Mutating a minibinder against a Clostridium OsmY homolog

The target is a Clostridium homolog of the osmotically induced E. coli protein OsmY.

Target sequence: MAFSDSSIQSSIKSYIHDSMNDTADDINVSTHDGCVLLSGCVNVLAEKIKAEEISKKVEGVKKVENDITISMDGSSSDKQLTDLLNDNLRNCSRHESFVGVTGKVNGGSALLLGEVDSQDDKESAVREATKTFGITNVVDTIKVR

Starting minibinder: SYEFEFEDKNGTHVVYFDPDNFDQAIRFLENQLPELSEDDRERVEELIRRMREWAERVERERQ

All structures and binding outcomes here are computer predictions, not measurements.

1. The first design mutates binder Tyr16 to Arg, Phe17 to Val and Leu36 to Gln. Tyr16, on the second strand, lies against target Ile49, Val126 and Thr130. Phe17 covers target Ser109, Asn137 and Val139, and Leu36 meets target Lys104 and Leu113. Predicted affinity is lower than for the starting design, with no reliable pose. Stripping so much hydrophobic surface at once is the likely cause.

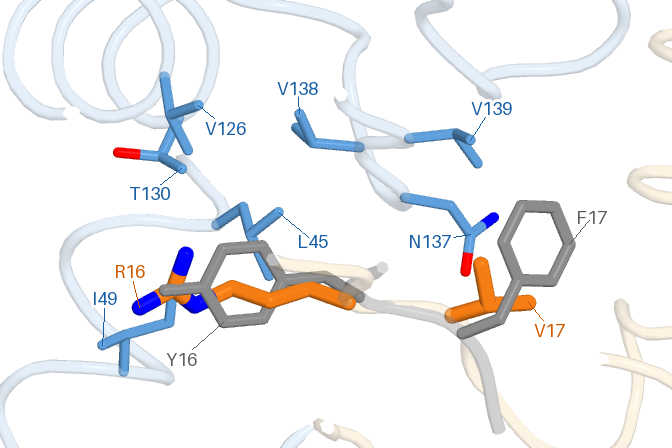
Tyr16 to Arg and Phe17 to Val near target Ile49, Val126 and Val139, with old side chains gray, new ones orange and target residues blue. In every panel, a dashed line is a polar contact in that particular model; the description keeps to bonds found in a majority of the models.

2. Binder Phe17 goes to Leu and Arg43 to Lys. The arginine, on the second helix, hydrogen-bonds to the backbone of target Thr141 and rests against Lys143. The modelled interface deteriorates and the binder cannot be placed with confidence. Both mutations look conservative, but the flat ring or the guanidinium group may be hard to replace.

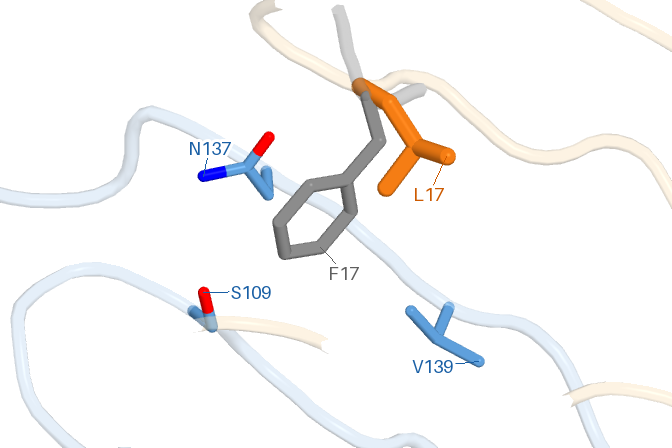
Phe17 to Leu beside target Ser109, Asn137 and Val139.

3. Binder Asn10 becomes Gln, Val14 becomes Arg and Asp40 becomes Pro. The first two make backbone hydrogen bonds to target Val144 and Asp140, respectively, and Asp40 leans on target Leu113. Predicted affinity is lower. Both backbone bonds survive, but Pro40 only grazes Leu113 and binder Leu29 leaves target Leu111. Proline may disturb the second helix and loosen the packing nearby.

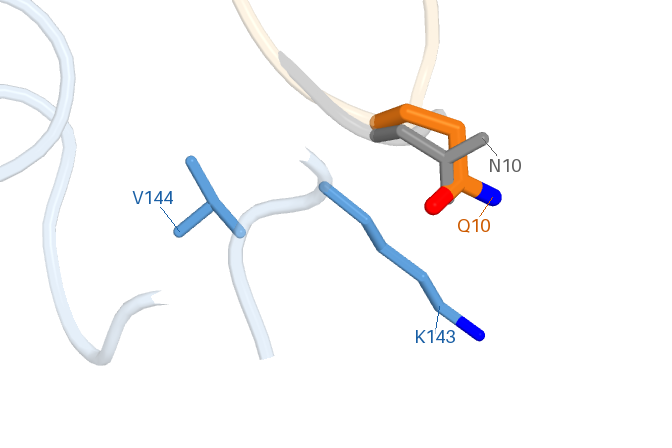
Asn10 to Gln beside target Lys143 and Val144.

4. This design takes binder Tyr2 to Trp, Leu29 to Asn and Arg43 to Gln. Tyr2 touches target Lys48, Leu29 on the first helix touches target Leu111 and Val139, and Arg43 bonds to target Thr141. The modelled interface deteriorates sharply, leaving no dependable pose. A polar asparagine should suit that hydrophobic patch poorly, though any of the three could be responsible.

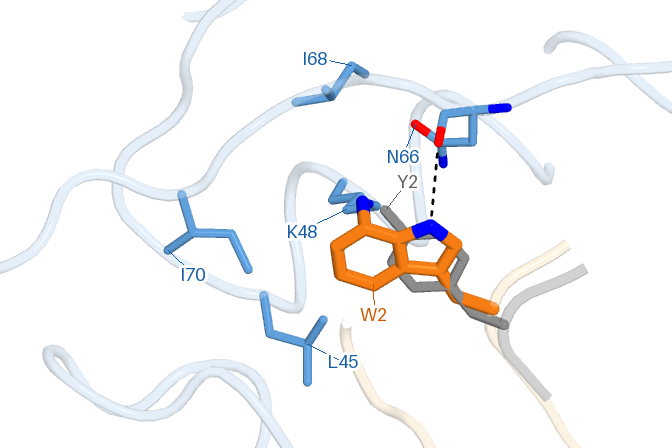
Tyr2 to Trp near target Leu45, Lys48 and Asn66.

5. Binder Asn10, alongside target Lys143, goes to Tyr, and Phe28, over target Asn106, Ser109, Ala110 and Leu111, goes to Trp. Predicted affinity is higher, and this becomes the current lead. Tyr10 keeps the asparagine's contacts. Trp28 hydrogen-bonds to Asn106 and reaches target Val139, while binder Leu29 eases off Leu111. An indole offers both a broad face and a hydrogen-bond donor, which plausibly suits this partly polar surface, though the tyrosine may contribute too.

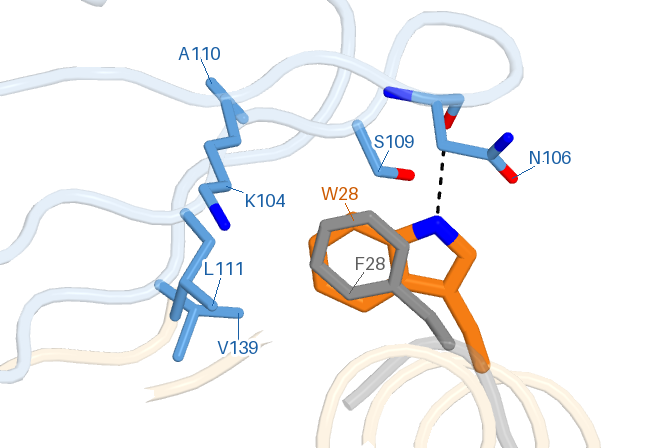
Phe28 to Trp among target Asn106, Ser109, Leu111 and Val139.

6. Next, binder Thr12 changes to Asn and Leu29 to Ile. Thr12 has a backbone hydrogen bond to target Gln119, and Leu29 now only brushes target Leu111 and Val139. Against the current lead, the modelled interface deteriorates. Asn12 adds a bond to target Lys122 and Ile29 settles against Val139, but binder Ser1 loses its bonds to target Glu52 and Lys56. Asparagine favors strands less than threonine does, which may offset the gains.

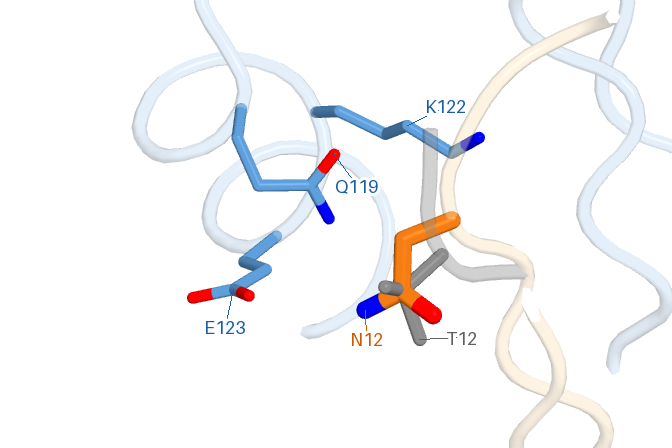
Thr12 to Asn near target Gln119, Lys122 and Glu123.

7. Here binder Val15 becomes Pro, Phe17 becomes Gln and Leu29 becomes Phe. All three sit around target Val139, with Leu29 making the lightest contact. Predicted affinity is much lower, and no convincing pose emerges. Proline probably distorts the strand that pairs with the target, and glutamine removes the aromatic cover at position 17.

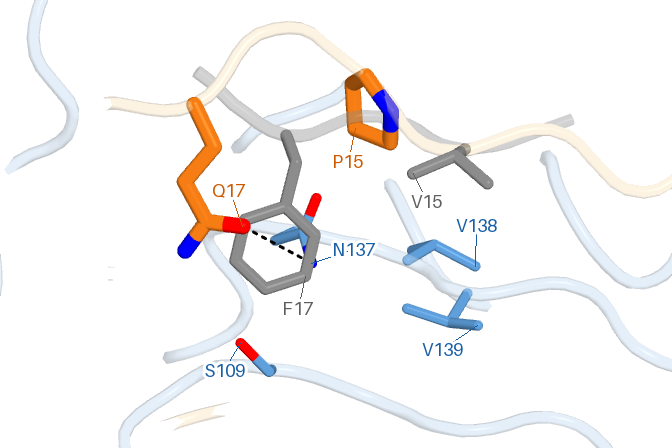
Phe17 to Gln and Val15 to Pro near target Ser109, Asn137 and Val139.

8. The mutations are binder Thr12 to Ile, His13 to Ser and Asp18 to Glu. Thr12 bonds to target Gln119, His13 bonds to target Lys122 and the Asp140 backbone, and Asp18 hardly reaches target Asn137. The modelled interface improves, so all three join the current lead. Ile12 and Ser13 preserve those bonds, while Glu18 gains a salt bridge to target Lys48 and a backbone bond to Asn137. Glutamate's extra reach and isoleucine's strand preference could both help.

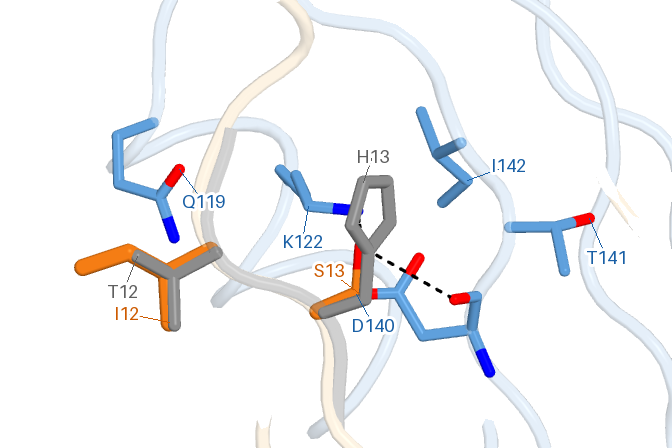
His13 to Ser and Thr12 to Ile near target Gln119, Lys122 and Asp140.

9. Binder Val14 goes to Thr and Gln32 to Glu. Val14 touches target Val126 and pairs with the Asp140 backbone. Gln32, on the first helix, hydrogen-bonds to target Lys104 and lies on Leu111. Predicted affinity is far lower. Thr14 loses both contacts, Glu32 forms a salt bridge with Lys104 but leaves Leu111, and binder Trp28 loses its bonds to target Asn106. The new charge pair apparently cannot make up for the lost hydrogen bonds.

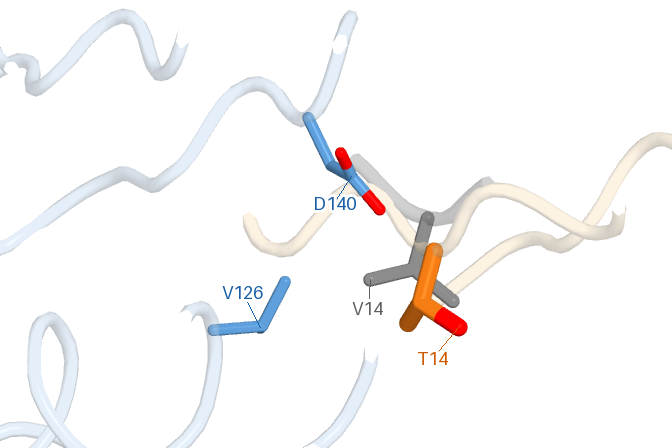
Val14 to Thr beside target Val126 and Asp140.

10. This design changes binder Tyr10 to Glu, Glu18 to Gln and Arg43 to Thr. Tyr10 lies along target Lys143 and pairs with Val144, Glu18 bridges to target Lys48, and Arg43 bonds to the target Thr141 backbone. The modelled interface deteriorates badly. Glu10 loses the pairing, Gln18 the salt bridge and Thr43 the backbone bond, although it gains a bond to Lys143. Binder Ile12 and Ser13 also shed contacts, suggesting that this end of the strand has loosened.

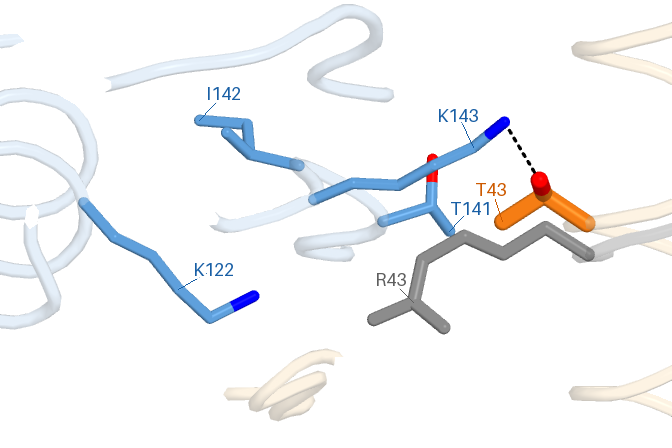
Arg43 to Thr near target Lys122, Thr141 and Lys143.

11. Binder Val15 becomes Ile, Tyr16 becomes Val and Gln32 becomes Asn. Val15 rests on target Val139, Tyr16 spans target Ile49, Val126 and Thr130, and Gln32 reaches target Lys104 and Leu111. Predicted affinity is much lower, with no trustworthy pose. Valine is probably too short to cover the tyrosine's patch, and asparagine may likewise fall short of Lys104.

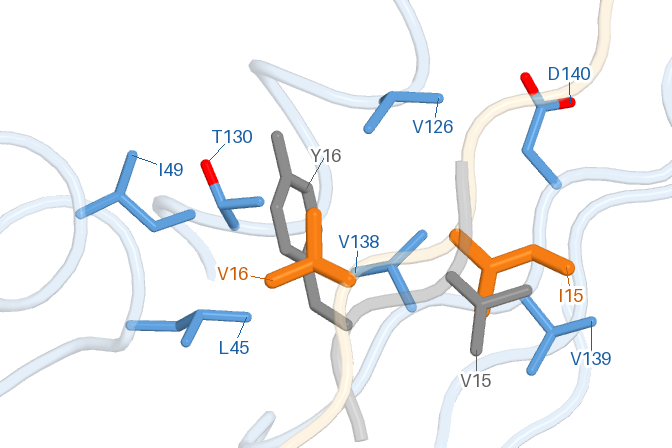
Tyr16 to Val and Val15 to Ile near target Ile49, Val126, Thr130 and Val139.

12. Now binder Tyr10 goes to Phe, Gly11 to Lys and Asp39 to Asn. Tyr10 holds target Lys143 and Val144, while Gly11 skims target Gln119, Lys122 and Val144, and Asp39 skims Lys143. The modelled interface deteriorates markedly, and the binder shifts. Phe10 loses the Val144 pairing, Lys11 makes a backbone bond to Lys122, and Asn39 has no lasting contact. The loop may need glycine's flexibility, and these mutations also make the binder more positive beside target lysines.

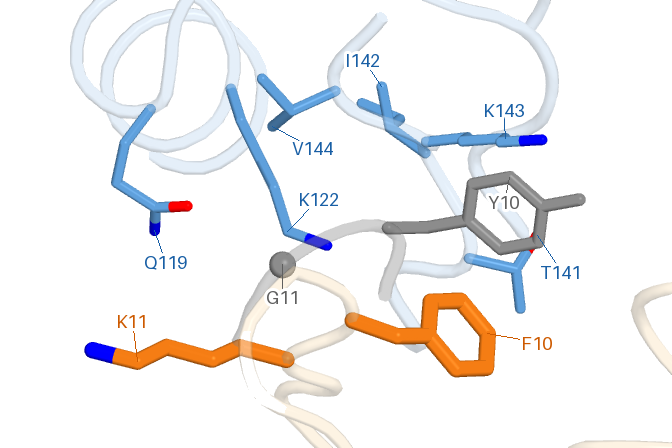
Tyr10 to Phe and Gly11 to Lys near target Lys122, Lys143 and Val144.

13. Binder Tyr10, next to target Lys143, changes to Asp, and Trp28, bonded to both the side chain and backbone of target Asn106, returns to Phe. Predicted affinity is lower by a wide margin. Asp10 keeps the tyrosine's contacts. Phe28 still covers target Asn106, Ser109 and Leu111 but has no donor for those hydrogen bonds. That loss is a plausible cause, though position 10 may share the blame.

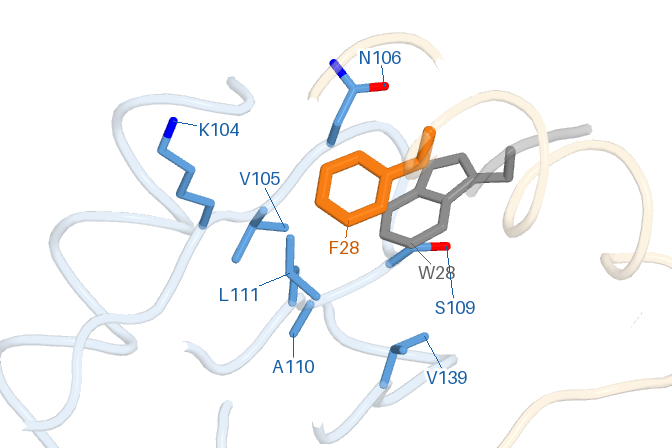
Trp28 to Phe among target Asn106, Ser109 and Leu111.

14. This design combines binder Ile12 to Phe, Trp28 to Phe and Gln32 to Glu, at residues that hydrogen-bond to target Gln119, Asn106 and Lys104, respectively. The modelled interface deteriorates. Phe12 keeps its backbone bond, Phe28 spreads onto target Lys104 and Val105, and Glu32 bridges to Lys104 while staying on Leu111. However, the indole's bonds are gone and binder Val14 no longer pairs with target Asp140, which probably outweighs the gains.

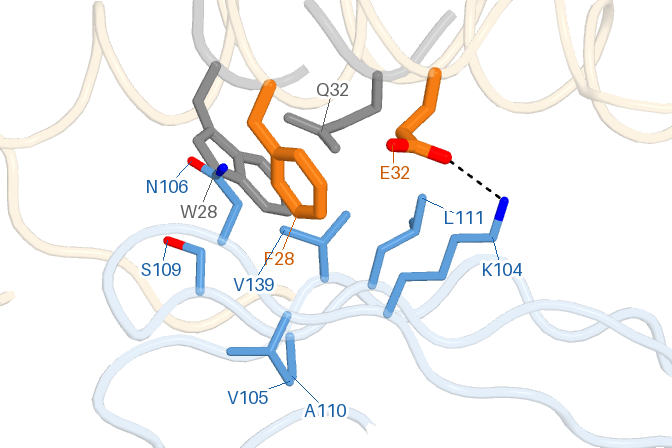
Trp28 to Phe and Gln32 to Glu near target Lys104, Asn106 and Leu111.

15. Binder Glu3 becomes Lys, Val14 becomes Thr and Glu56 becomes Ala. Glu3 just grazes target Lys56, Val14 meets target Val126 and Asp140, and Glu56 has no stable contact. Predicted affinity is higher, making this the current lead. Lys3 and Ala56 stay clear of the target, and Thr14 keeps the Asp140 pairing this time, so threonine need not be what hurt design 9. Binder Tyr2 gains contact with target Ile49 and a hydrogen bond to Glu52. The benefit may be indirect, through a better seated N-terminus.

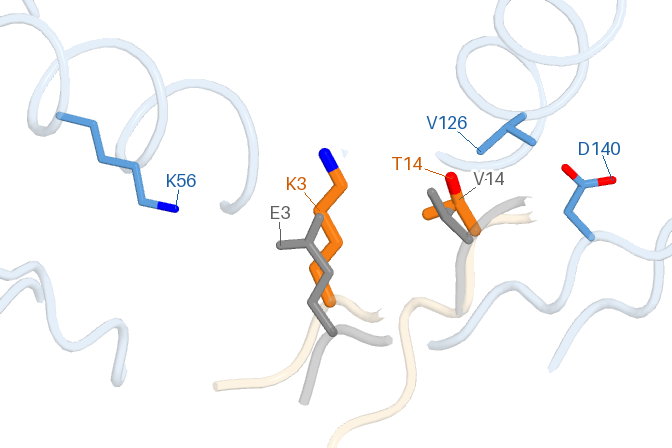
Val14 to Thr and Glu3 to Lys with target Lys56, Val126 and Asp140.

16. Binder Tyr2 goes to Leu, Tyr10 to Val and Leu47 to Tyr. Tyr2 now nestles among target Lys48, Ile49, Glu52 and Asn66, hydrogen-bonding to the last two. Tyr10 flanks target Lys143, and Leu47 lightly touches target Val139 to Thr141. The modelled interface deteriorates severely, and the pose becomes uncertain. Leucine cannot supply the hydroxyl's bonds, and a large ring at position 47 may crowd the interface.

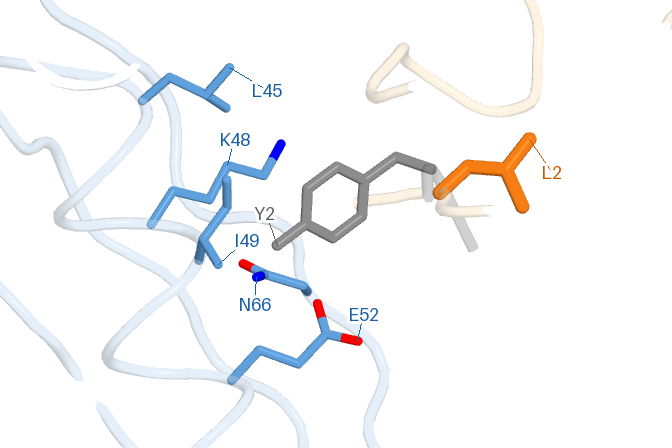
Tyr2 to Leu among target Lys48, Ile49, Glu52 and Asn66.

17. The mutations are binder Gly11 to Asp, Thr14 to Ser and Glu18 to His. Gly11 sits close to target Gln119 and Lys122, Thr14 pairs with target Asp140, and Glu18 holds target Lys48 and Asn137. Predicted affinity is far lower. None of the new residues keeps a steady contact, and binder Tyr2 leaves target Ile49 and Glu52. Changing the loop glycine, weakening the strand and removing the salt bridge may together unseat the binder.

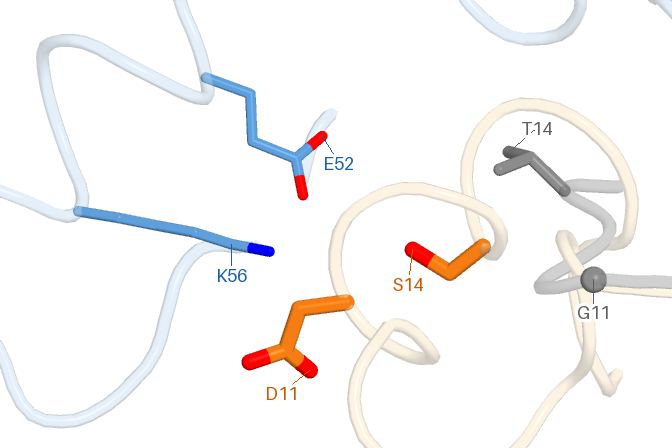
Gly11 to Asp and Thr14 to Ser, with the old binder laid onto the new pose and target Glu52 and Lys56 drawn.

18. Binder Ala25 becomes Leu, Glu45 becomes Arg and Leu47 becomes Ala. The first two have no steady target contact, and Leu47 only brushes target Val139 to Thr141. Predicted affinity is about the same, so the current lead stays. Leu25 reaches Val139, Arg45 makes no lasting contact and Ala47 remains marginal. Binder Leu29 and Leu36 gain target Leu111 and Leu113, but binder Tyr2 loses target Lys48, Ile49 and Glu52. The gains and losses seem to cancel.

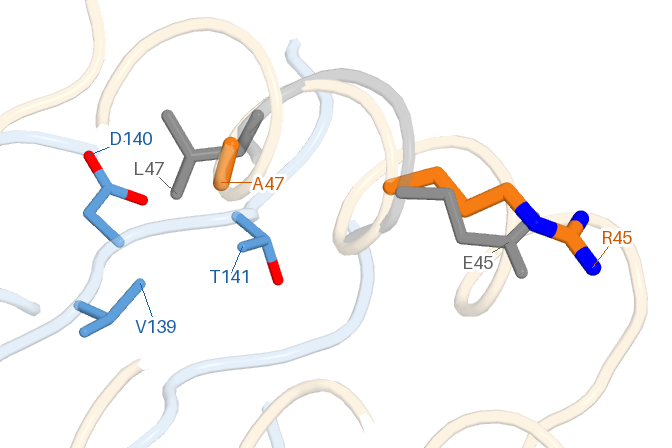
Leu47 to Ala and Glu45 to Arg, with target Val139, Asp140 and Thr141.

19. This design makes only binder Ala25 to Leu and Glu45 to Arg, both at positions without steady target contact, and leaves Leu47 in place. The modelled interface deteriorates greatly. Leu25 again reaches target Val139, and the contacts shift much as in design 18, so they do not explain the gap. Since the two designs differ only at position 47, alanine there does help in this background, perhaps by making room for Leu25.

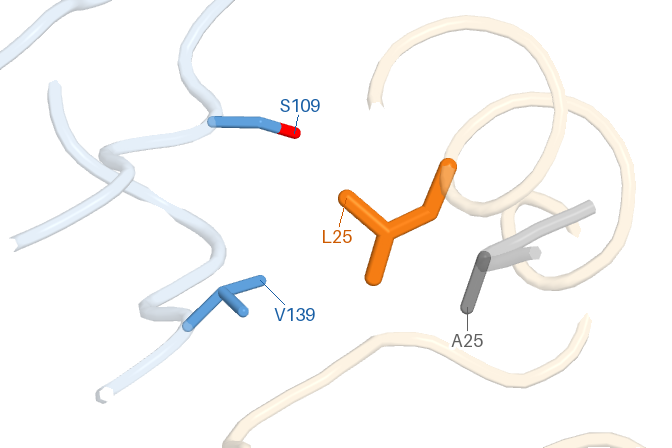
Ala25 to Leu near target Ser109 and Val139.

Design 15 is the best overall, with a confidently modelled interface and much higher predicted affinity than the start. It carries Glu3 to Lys, Asn10 to Tyr, Thr12 to Ile, His13 to Ser, Val14 to Thr, Asp18 to Glu, Phe28 to Trp and Glu56 to Ala.

Final sequence: SYKFEFEDKYGISTVYFEPDNFDQAIRWLENQLPELSEDDRERVEELIRRMREWAARVERERQ

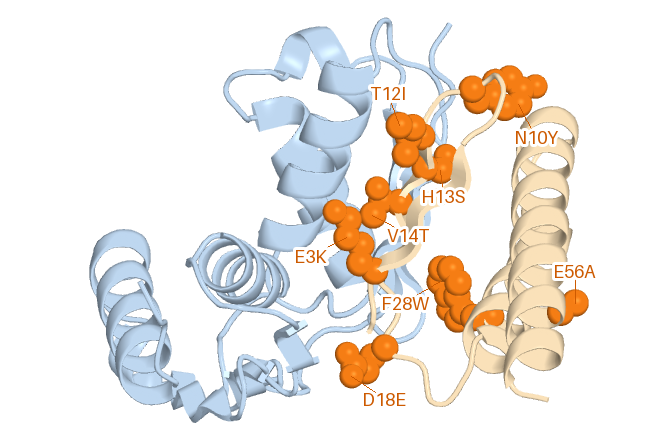
The final complex, with the target pale blue, the binder pale orange and side chains that differ from the start as orange spheres.

The predictions favor a binder that lays a strand along the target, with binder positions 10, 14 and 16 pairing with the backbones of target Val144, Asp140 and Val138. That stretch does best with Tyr10, a glycine at 11, beta-branched residues at 12, 14 and 15, and a small polar residue at 13 for target Lys122. Binder Tyr16 covers target Ile49, Val126 and Thr130, Phe17 lies against target Asn137, and Glu18 reaches target Lys48.

Around the strand, the favored binder side chains combine packing with hydrogen bonding: Tyr2 for target Glu52 and Asn66, Trp28 for target Asn106, Gln32 for target Lys104 and Arg43 for the target Thr141 backbone. Hydrophobic residues at binder positions 29, 36 and 44 cover target Val139 and Leu111.

The predictions argue against proline in the strand or second helix, replacing Gly11, removing the aromatic rings, or adding bulk at 25 while Leu47 remains. An added salt bridge is no guarantee of higher predicted affinity. Because these mutations were tested in groups, most single-position preferences remain inferences.